Mutations in a minibinder against a Bacteroidota MmcQ/YjbR family DNA-binding protein

The target, an MmcQ/YjbR family protein or possibly one domain of it: MTIEELQDICRELPGVTEDIKWENDLCFCVESKIFLVVGLNQSPATASFKATPEEFAAMTERSGFAPAPYLARHHWVLAKSIHHLTRQEWAQHARKAYELVVAKLPKKVQQALQQR

The starting binder, 93 residues long: QTEEIYEIISGEDAEYFKEFRKEVREAEENGENFSGPWMAFYMMLEDIEEEVEEDPELSEAFEYIKKIVEKSNDPEVLFLLFEIILRIIFQQQ

Predicted structure:
Amino acid sequence: MTIEELQDICRELPGVTEDIKWENDLCFCVESKIFLVVGLNQSPATASFKATPEEFAAMTERSGFAPAPYLARHHWVLAKSIHHLTRQEWAQHARKAYELVVAKLPKKVQQALQQR
Amino acid sequence: QTEEIYEIISGEDAEYFKEFRKEVREAEENGENFSGPWMAFYMMLEDIEEEVEEDPELSEAFEYIKKIVEKSNDPEVLFLLFEIILRIIFQQQ
């Protein structure tokens, strides 16, 4: 699993943009709202993503995963290495994170994203 | 000055903000380059923005603050913005 493969996964989602924030964090956004972050300051890279409460509880019990520091109340999961999940697993978690963020957008914005 | 603001806002929110500020200061003192505290602050701004989205002046102000937060790595900027946001919320309540 590479950073480029994770970029490919996220770019397939409607309306996704990416940008580096805070010098070393590759952020994937929809409508300027972050749903997945790659920590470039680590080797291998880390990644954090928004999760459902159920997903958060299950994932944070696994070795190599933790509540994202400062973001646990928002159910963000930290993967201590992008190598701890397969490409298919990353695609599933990235889509879920994206959907959680999109679900909070105004309905007309959600409909515009569906037409892409 | 900051402690006075925390005493005026609700207890759970005040305790969260105090703990968050302490964690950011500790990360700065340890020389940590980190996205977590900045992103947590960004998420807090988005939660507040949802509550005030019917007010175009406040919505515009929060969009501007979010842009500053996205581009800053100076914890003192984060602390200043945090105090400004608390004052805005207090004045709107």

The site on the target comprised strand residues D19, K21, D25, K33, I34, V37 and W76, and loop residues W22, E23, E31, S32, P69, Y70, L71 and H74. All structures and outcomes here were computed, with no affinity measurement behind them. Each design was made from the best one so far, called the incumbent, and every mutation was in the binder. The starting binder could not be placed on the target with confidence.

1. Y16E left predicted affinity about where it was. The new glutamate, in helix 2, lay against target R73 and formed a salt bridge with it. The charges were complementary, but that pairing was not enough to improve the design, and the starting sequence remained the incumbent.

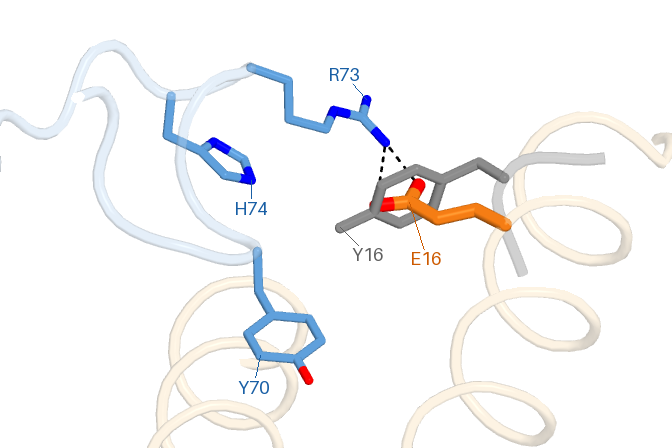
Y16E is shown with target Y70, R73 and H74, with the old side chain gray, the new one orange and target residues blue, as in every close-up. Dashes in these pictures mark polar contacts in a single prediction; the text goes by what most predictions agree on, which may be fewer bonds.

2. P37A+M39V raised predicted affinity sharply. Helix 3 now had a defined place, with A37 against target Y70 and V39 against target W22 and L71. Removing proline may have relaxed a backbone constraint, and compact valine may have fitted this hydrophobic surface better than long, flexible methionine. Neither mutation was tested alone, and both passed into the new incumbent.

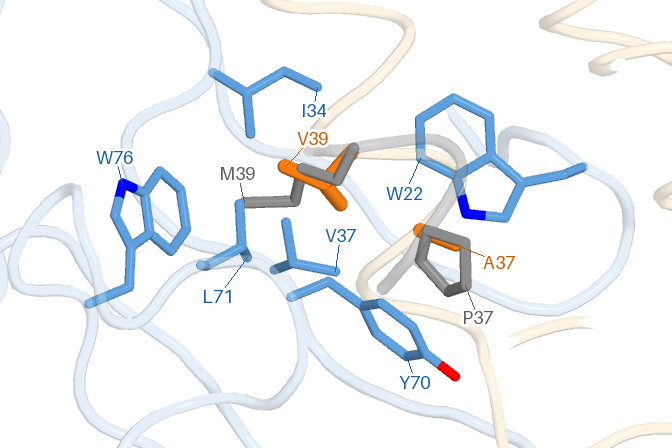
P37A+M39V is shown with target W22, I34, V37, Y70, L71 and W76.

3. With Y16E+E50D, predicted affinity rose, and both mutations were kept. Y16 had rested on target R73, whereas E16 had no consistent partner in this model. In helix 3, the shorter D50 preserved the salt bridge to target K33. Elsewhere, binder S35 gained a hydrogen bond to target D25. A small adjustment of the pose may have helped, but the contacts at the mutated positions did not explain the gain.

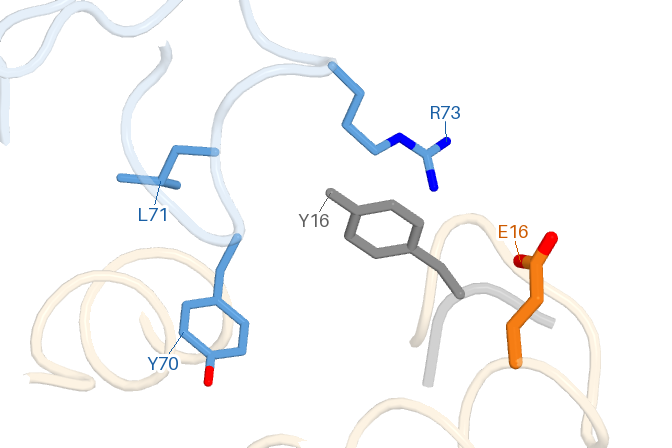
Y16E is shown beside target Y70, L71 and R73.

4. V39F+E70R sent predicted affinity down steeply and left no reliable pose. V39 had nestled among target W22, L71 and W76, where a phenyl ring may have been too large. E70, in helix 4, had formed a salt bridge with target K21 and a backbone hydrogen bond with target W22. Arginine would remove the like-charge pairing with nearby target D19 but create one with that lysine. Either mutation could have been responsible.

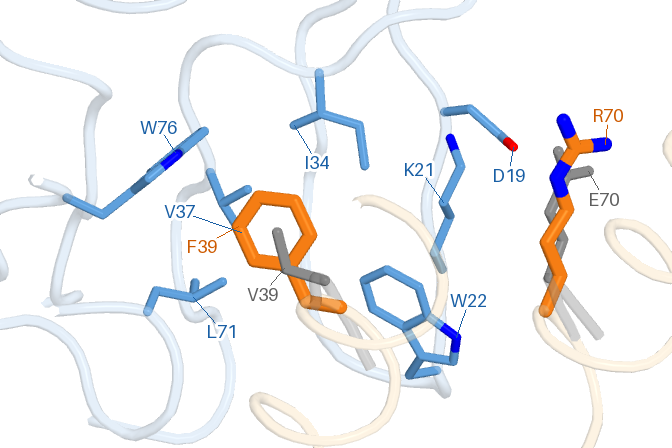
V39F+E70R is shown with target residues including D19, K21, W22, L71 and W76.

5. Predicted affinity fell with M43N. The helix 3 methionine had lain against target H74 and W76, and asparagine exchanged that packing for a hydrogen bond to the backbone of target I34. New contacts elsewhere, including a salt bridge from binder D47 to target K33, did not compensate. The two rings seemed better served by a long nonpolar side chain.

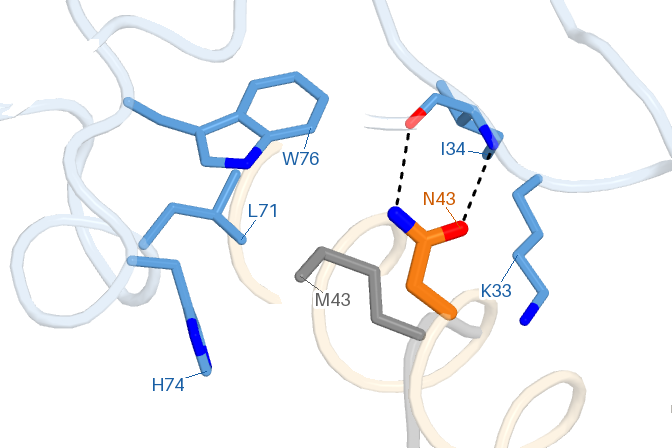
M43N is shown among target K33, I34, L71, H74 and W76.

6. V24H+E70Y caused a large fall in predicted affinity. The binder's placement became uncertain, so the new side chains could not be assigned contacts. Histidine put a larger, more polar group where V24 of helix 2 had touched target Y70, and tyrosine removed the charge that had paired with target K21. Both were plausible causes.

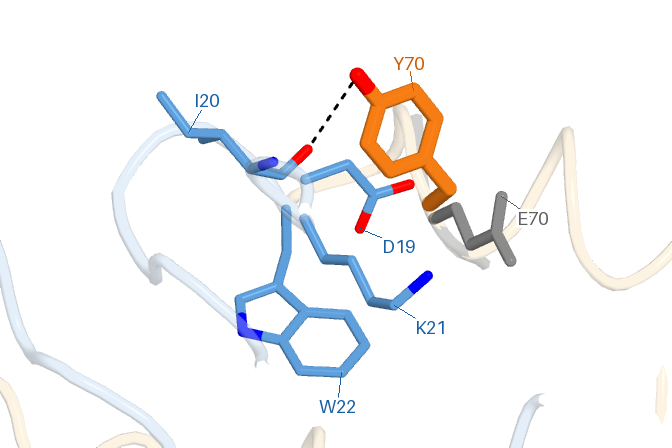
E70Y is shown with target D19, I20, K21 and W22.

7. A37G+K66S lowered predicted affinity. Without alanine's methyl group, G37 only grazed target Y70, while S66 in helix 4 gave up a marginal contact with target S32. Binder V24 also came off target Y70, and binder S35 lost its hydrogen bond to target D25. Lost packing and a more flexible helix 3 made glycine a reasonable suspect, although its effect was not isolated.

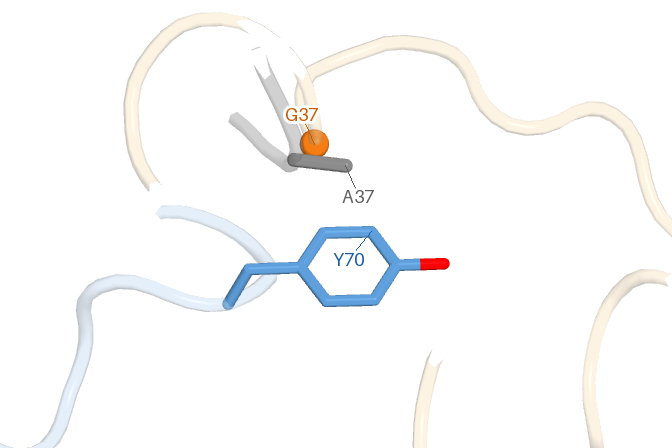
A37G is shown next to target Y70.

8. With E23R+S35N+A37I, predicted affinity dropped. Both R23 and I37 lay against target Y70, but binder V24 no longer did, perhaps because the larger residues displaced it. N35 merely brushed target N24, D25 and N41, where serine had made a hydrogen bond to the aspartate. The cost could not be divided among the three mutations.

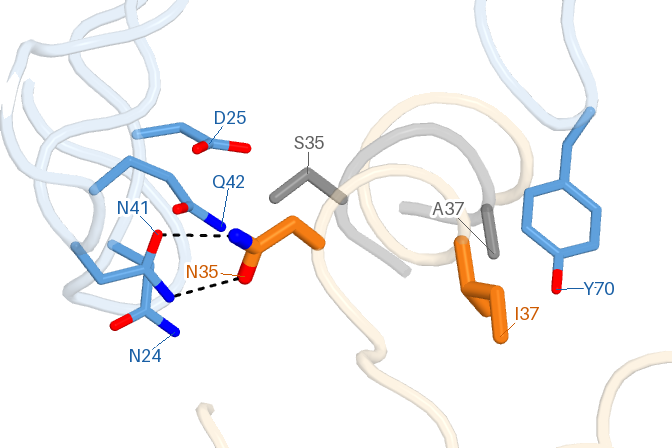
S35N+A37I is shown with target N24, D25, N41, Q42 and Y70.

9. S35R on its own reduced predicted affinity. Arginine turned the hydrogen bond with target D25 into a salt bridge, and other contacts appeared, including a salt bridge between binder E23 and target R73. However, binder M43 lost its packing against target H74. Accommodating the long side chain may have shifted helix 3, so that matching the charge was no substitute for serine's fit.

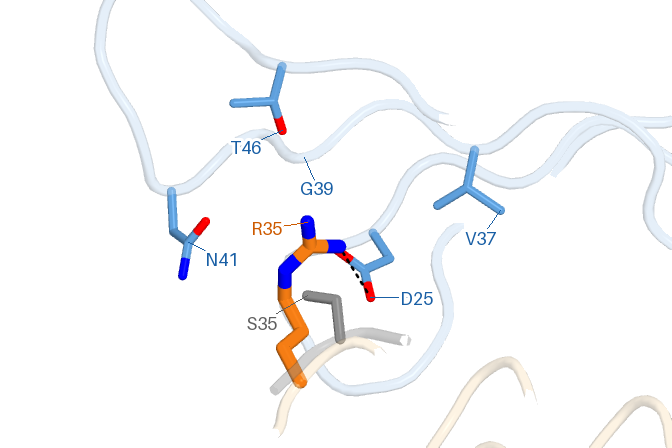
S35R is shown with target D25, V37, G39, N41 and T46.

10. Predicted affinity declined with E12W+V39M. W12, in helix 2, leaned on target R73 but could not keep the glutamate's salt bridge. The restored M39 reached target I34 and V37 as well as valine's partners, target W22, L71 and W76. Wider contact thus did not make a better design, possibly because of crowding, the lost charge pair, or both.

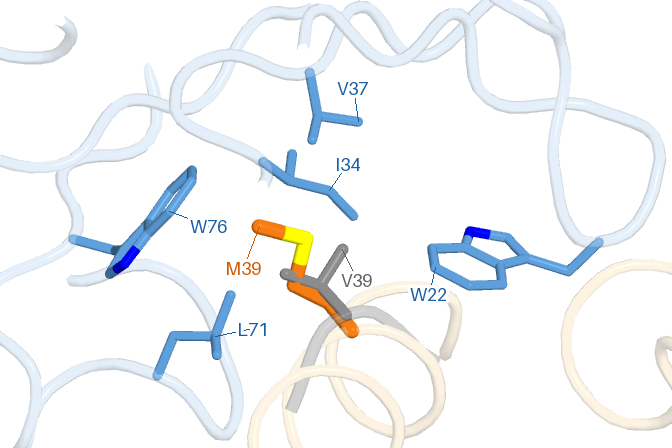
V39M is shown among target W22, I34, V37, L71 and W76.

11. Y42F brought predicted affinity down. The helix 3 ring still met target W22 and I34, but no longer reached target K21. Since only the hydroxyl was removed, that group appeared to matter, perhaps by extending the side chain toward the polar edge of the site.

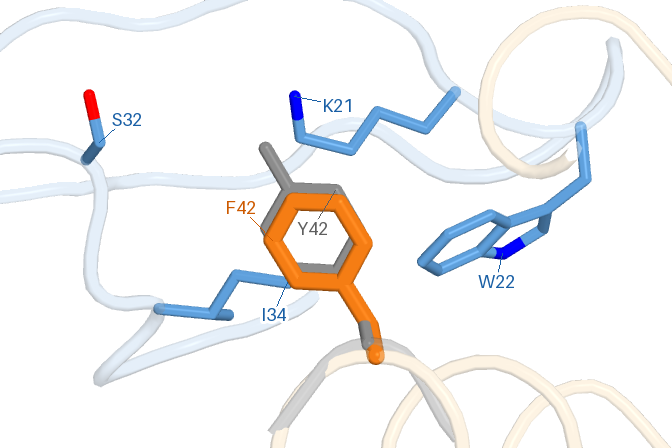
Y42F is shown beside target K21, W22, S32 and I34.

12. S10L+F34V+Y42I gave a lower predicted affinity. Of the two loop positions, 10 stayed clear of the target and 34 kept its contact with target Y70. I42 held on to target W22 but lost target K21 and I34. The salt bridge to target K33 passed from binder D50 to E46, and binder S35 lost its hydrogen bond. The result was consistent with a need for tyrosine's reach, though the other mutations may have contributed.

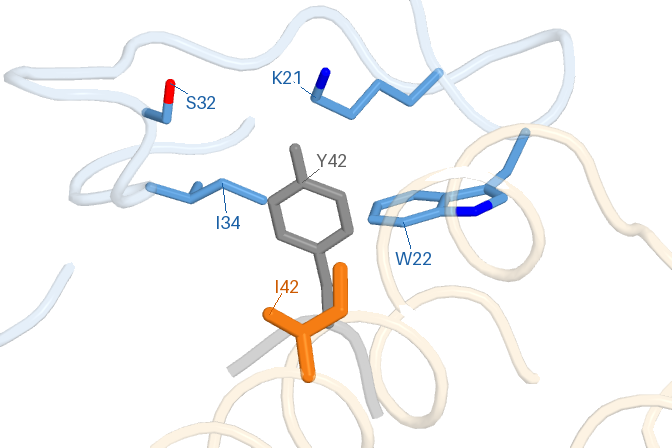
Y42I is shown with target K21, W22, S32 and I34.

13. Predicted affinity fell sharply with A37I+E46H. E46, in helix 3, had rested against target K33, and histidine packed and hydrogen-bonded with both that lysine and target S32. I37 stayed on target Y70, but binder V24 lost that contact, as in design 8. Binder Y42 and V69 also parted from target K21 and W22, respectively. These scattered losses may have outweighed the local gains.

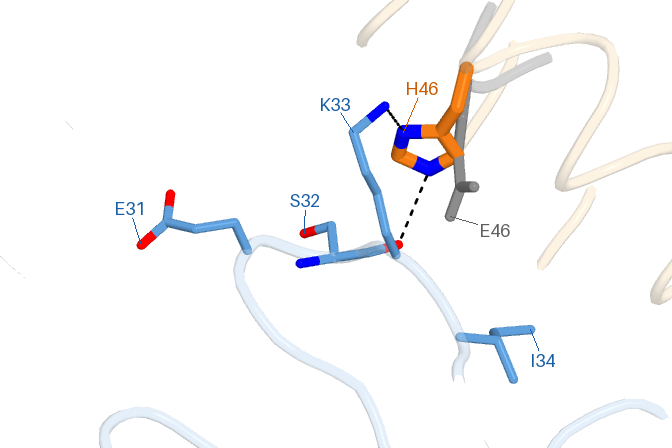
E46H is shown with target E31, S32, K33 and I34.

14. W38Q+E70K cut predicted affinity severely, and no dependable pose remained. Glutamine removed the helix 3 aromatic ring that had lain against target W22, while lysine put a positive charge where glutamate had paired with target K21. The charge reversal echoed design 4, but again a second mutation prevented a firm attribution.

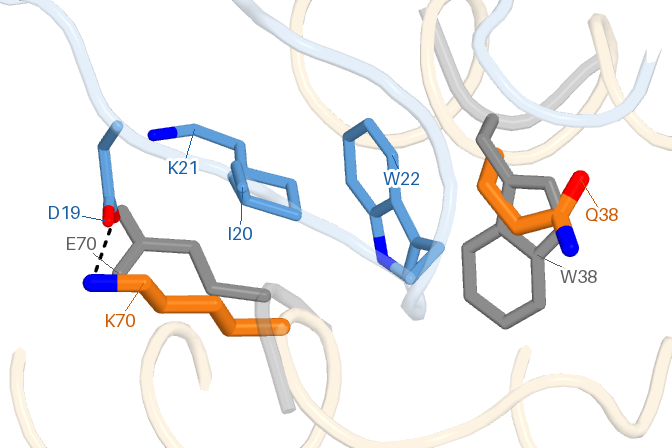
W38Q+E70K is shown with target D19, I20, K21 and W22.

15. W38F raised predicted affinity and became part of the incumbent. Phenylalanine lay against target W22 just as tryptophan had, so the contacts alone did not explain the improvement. The smaller ring may have fitted more comfortably while preserving aromatic packing.

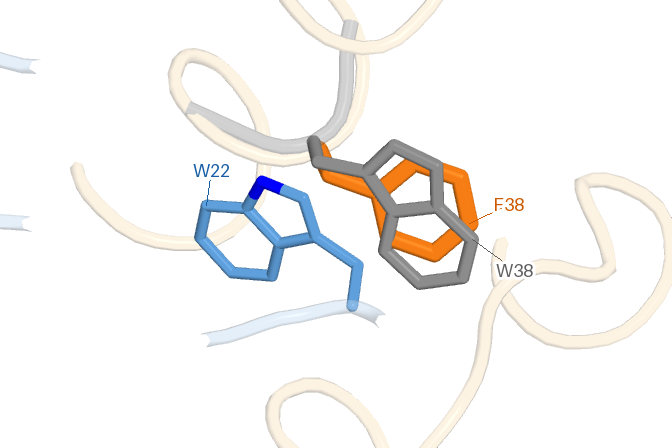
W38F is shown next to target W22.

16. With E16G+F38L, predicted affinity fell. In the current incumbent E16 formed a salt bridge with target R73, which glycine abolished. L38 still touched target W22, but binder N73 lost its packing against target E23. Glycine may also have loosened helix 2, and leucine may have matched the tryptophan less well than a flat ring did.

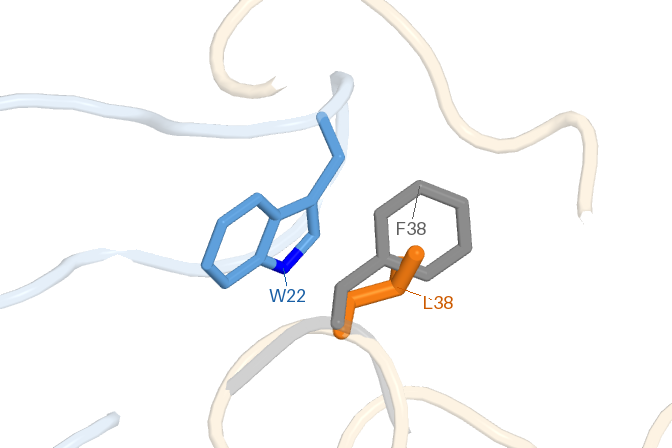
F38L is shown beside target W22.

17. E23S+E46K made no appreciable difference to predicted affinity, and the incumbent stood. In helix 2, S23 hydrogen-bonded to target Y70, which glutamate had scarcely reached. Position 46 moved from target K33 to target S32, and binder V69 lost contact with target W22. The gains and losses may have cancelled, or each may have mattered little.

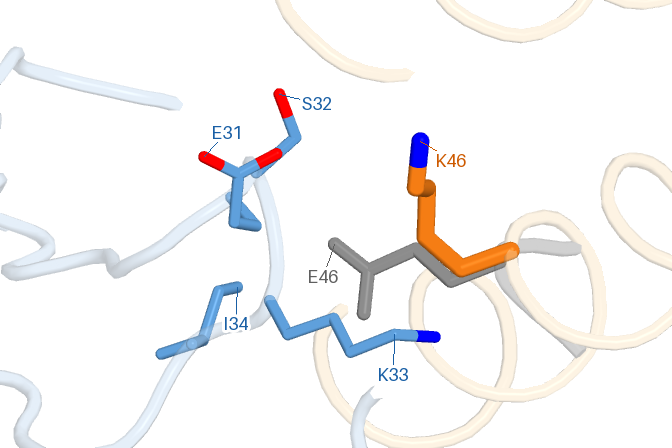
E46K is shown with target E31, S32, K33 and I34.

18. A40K lowered predicted affinity. The helix 3 alanine had only skimmed target Y70 and L71, and lysine made fuller contact with the tyrosine. Bringing a charge to this largely hydrophobic patch may have cost more than the added packing returned.

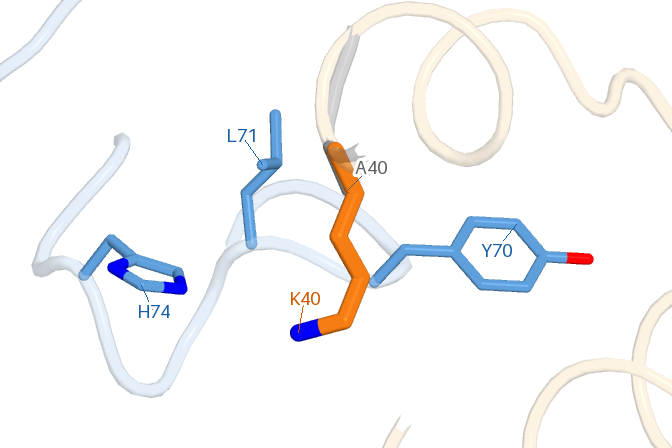
A40K is shown with target Y70, L71 and H74.

19. Predicted affinity rose with E19I+A40L+E70Q, and all three mutations were kept. Position 19, in helix 2, had no consistent target contact before or after, while L40 settled against target L71. Q70 replaced the salt bridge to target K21 with a hydrogen bond, kept the backbone bond to target W22, and removed a negative charge near target D19. Binder Y42 gained a hydrogen bond to the backbone of target S32, and binder E46 a salt bridge to target K33, although binder E16 and V69 lost their links to target R73 and W22. Better nonpolar packing and reduced repulsion were both plausible reasons, and neither was isolated.

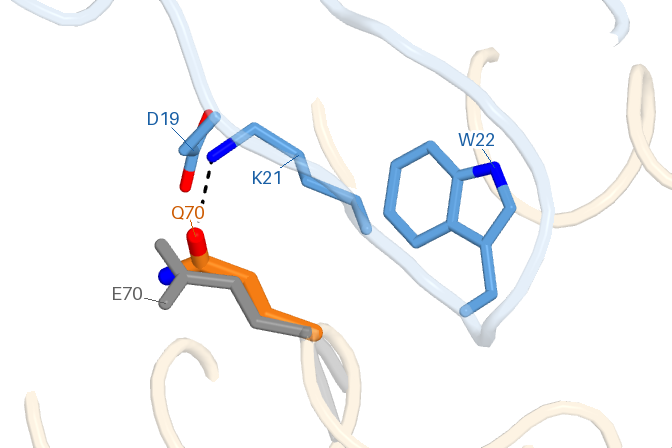
E70Q is shown with target D19, K21 and W22.

Design 19 was the best overall, with a confidently modelled interface and a predicted affinity far above that of the start. It carried Y16E+E19I+P37A+W38F+M39V+A40L+E50D+E70Q.

Its sequence was: QTEEIYEIISGEDAEEFKIFRKEVREAEENGENFSGAFVLFYMMLEDIEDEVEEDPELSEAFEYIKKIVQKSNDPEVLFLLFEIILRIIFQQQ

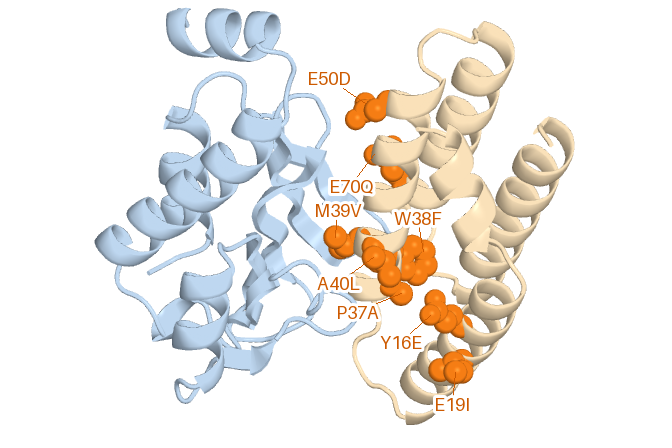
The final complex is shown with the target pale blue, the binder pale orange and the side chains that differ from the start as orange spheres.

The predictions favored an interface built on binder helix 3, with nonpolar side chains of carefully matched size. F38 met target W22, V39 sat among target W22, L71 and W76, L40 covered target L71, and M43 lay against target H74 and W76. Y42 spanned target K21, W22, S32 and I34, while a small A37 shared target Y70 with binder F20, V24 and F34. Single mutations supported S35, F38, Y42 and M43 most directly, whereas the evidence for A37, V39 and L40 came from combinations.

Around that core, the models favored a short hydrogen-bonding residue at binder position 35 for target D25, acids at 46 and 50 for target K33, and a neutral amide at 70 for target K21, with binder N73 engaging target W22 and E23. They disfavored arginine at binder position 35, lysine at 40, loss of the hydroxyl at 42 and asparagine at 43. Less certainly, because other mutations came with them, they argued against glycine or isoleucine at 37, nonaromatic residues at 38, greater bulk at 39, and a positive charge or tyrosine at 70.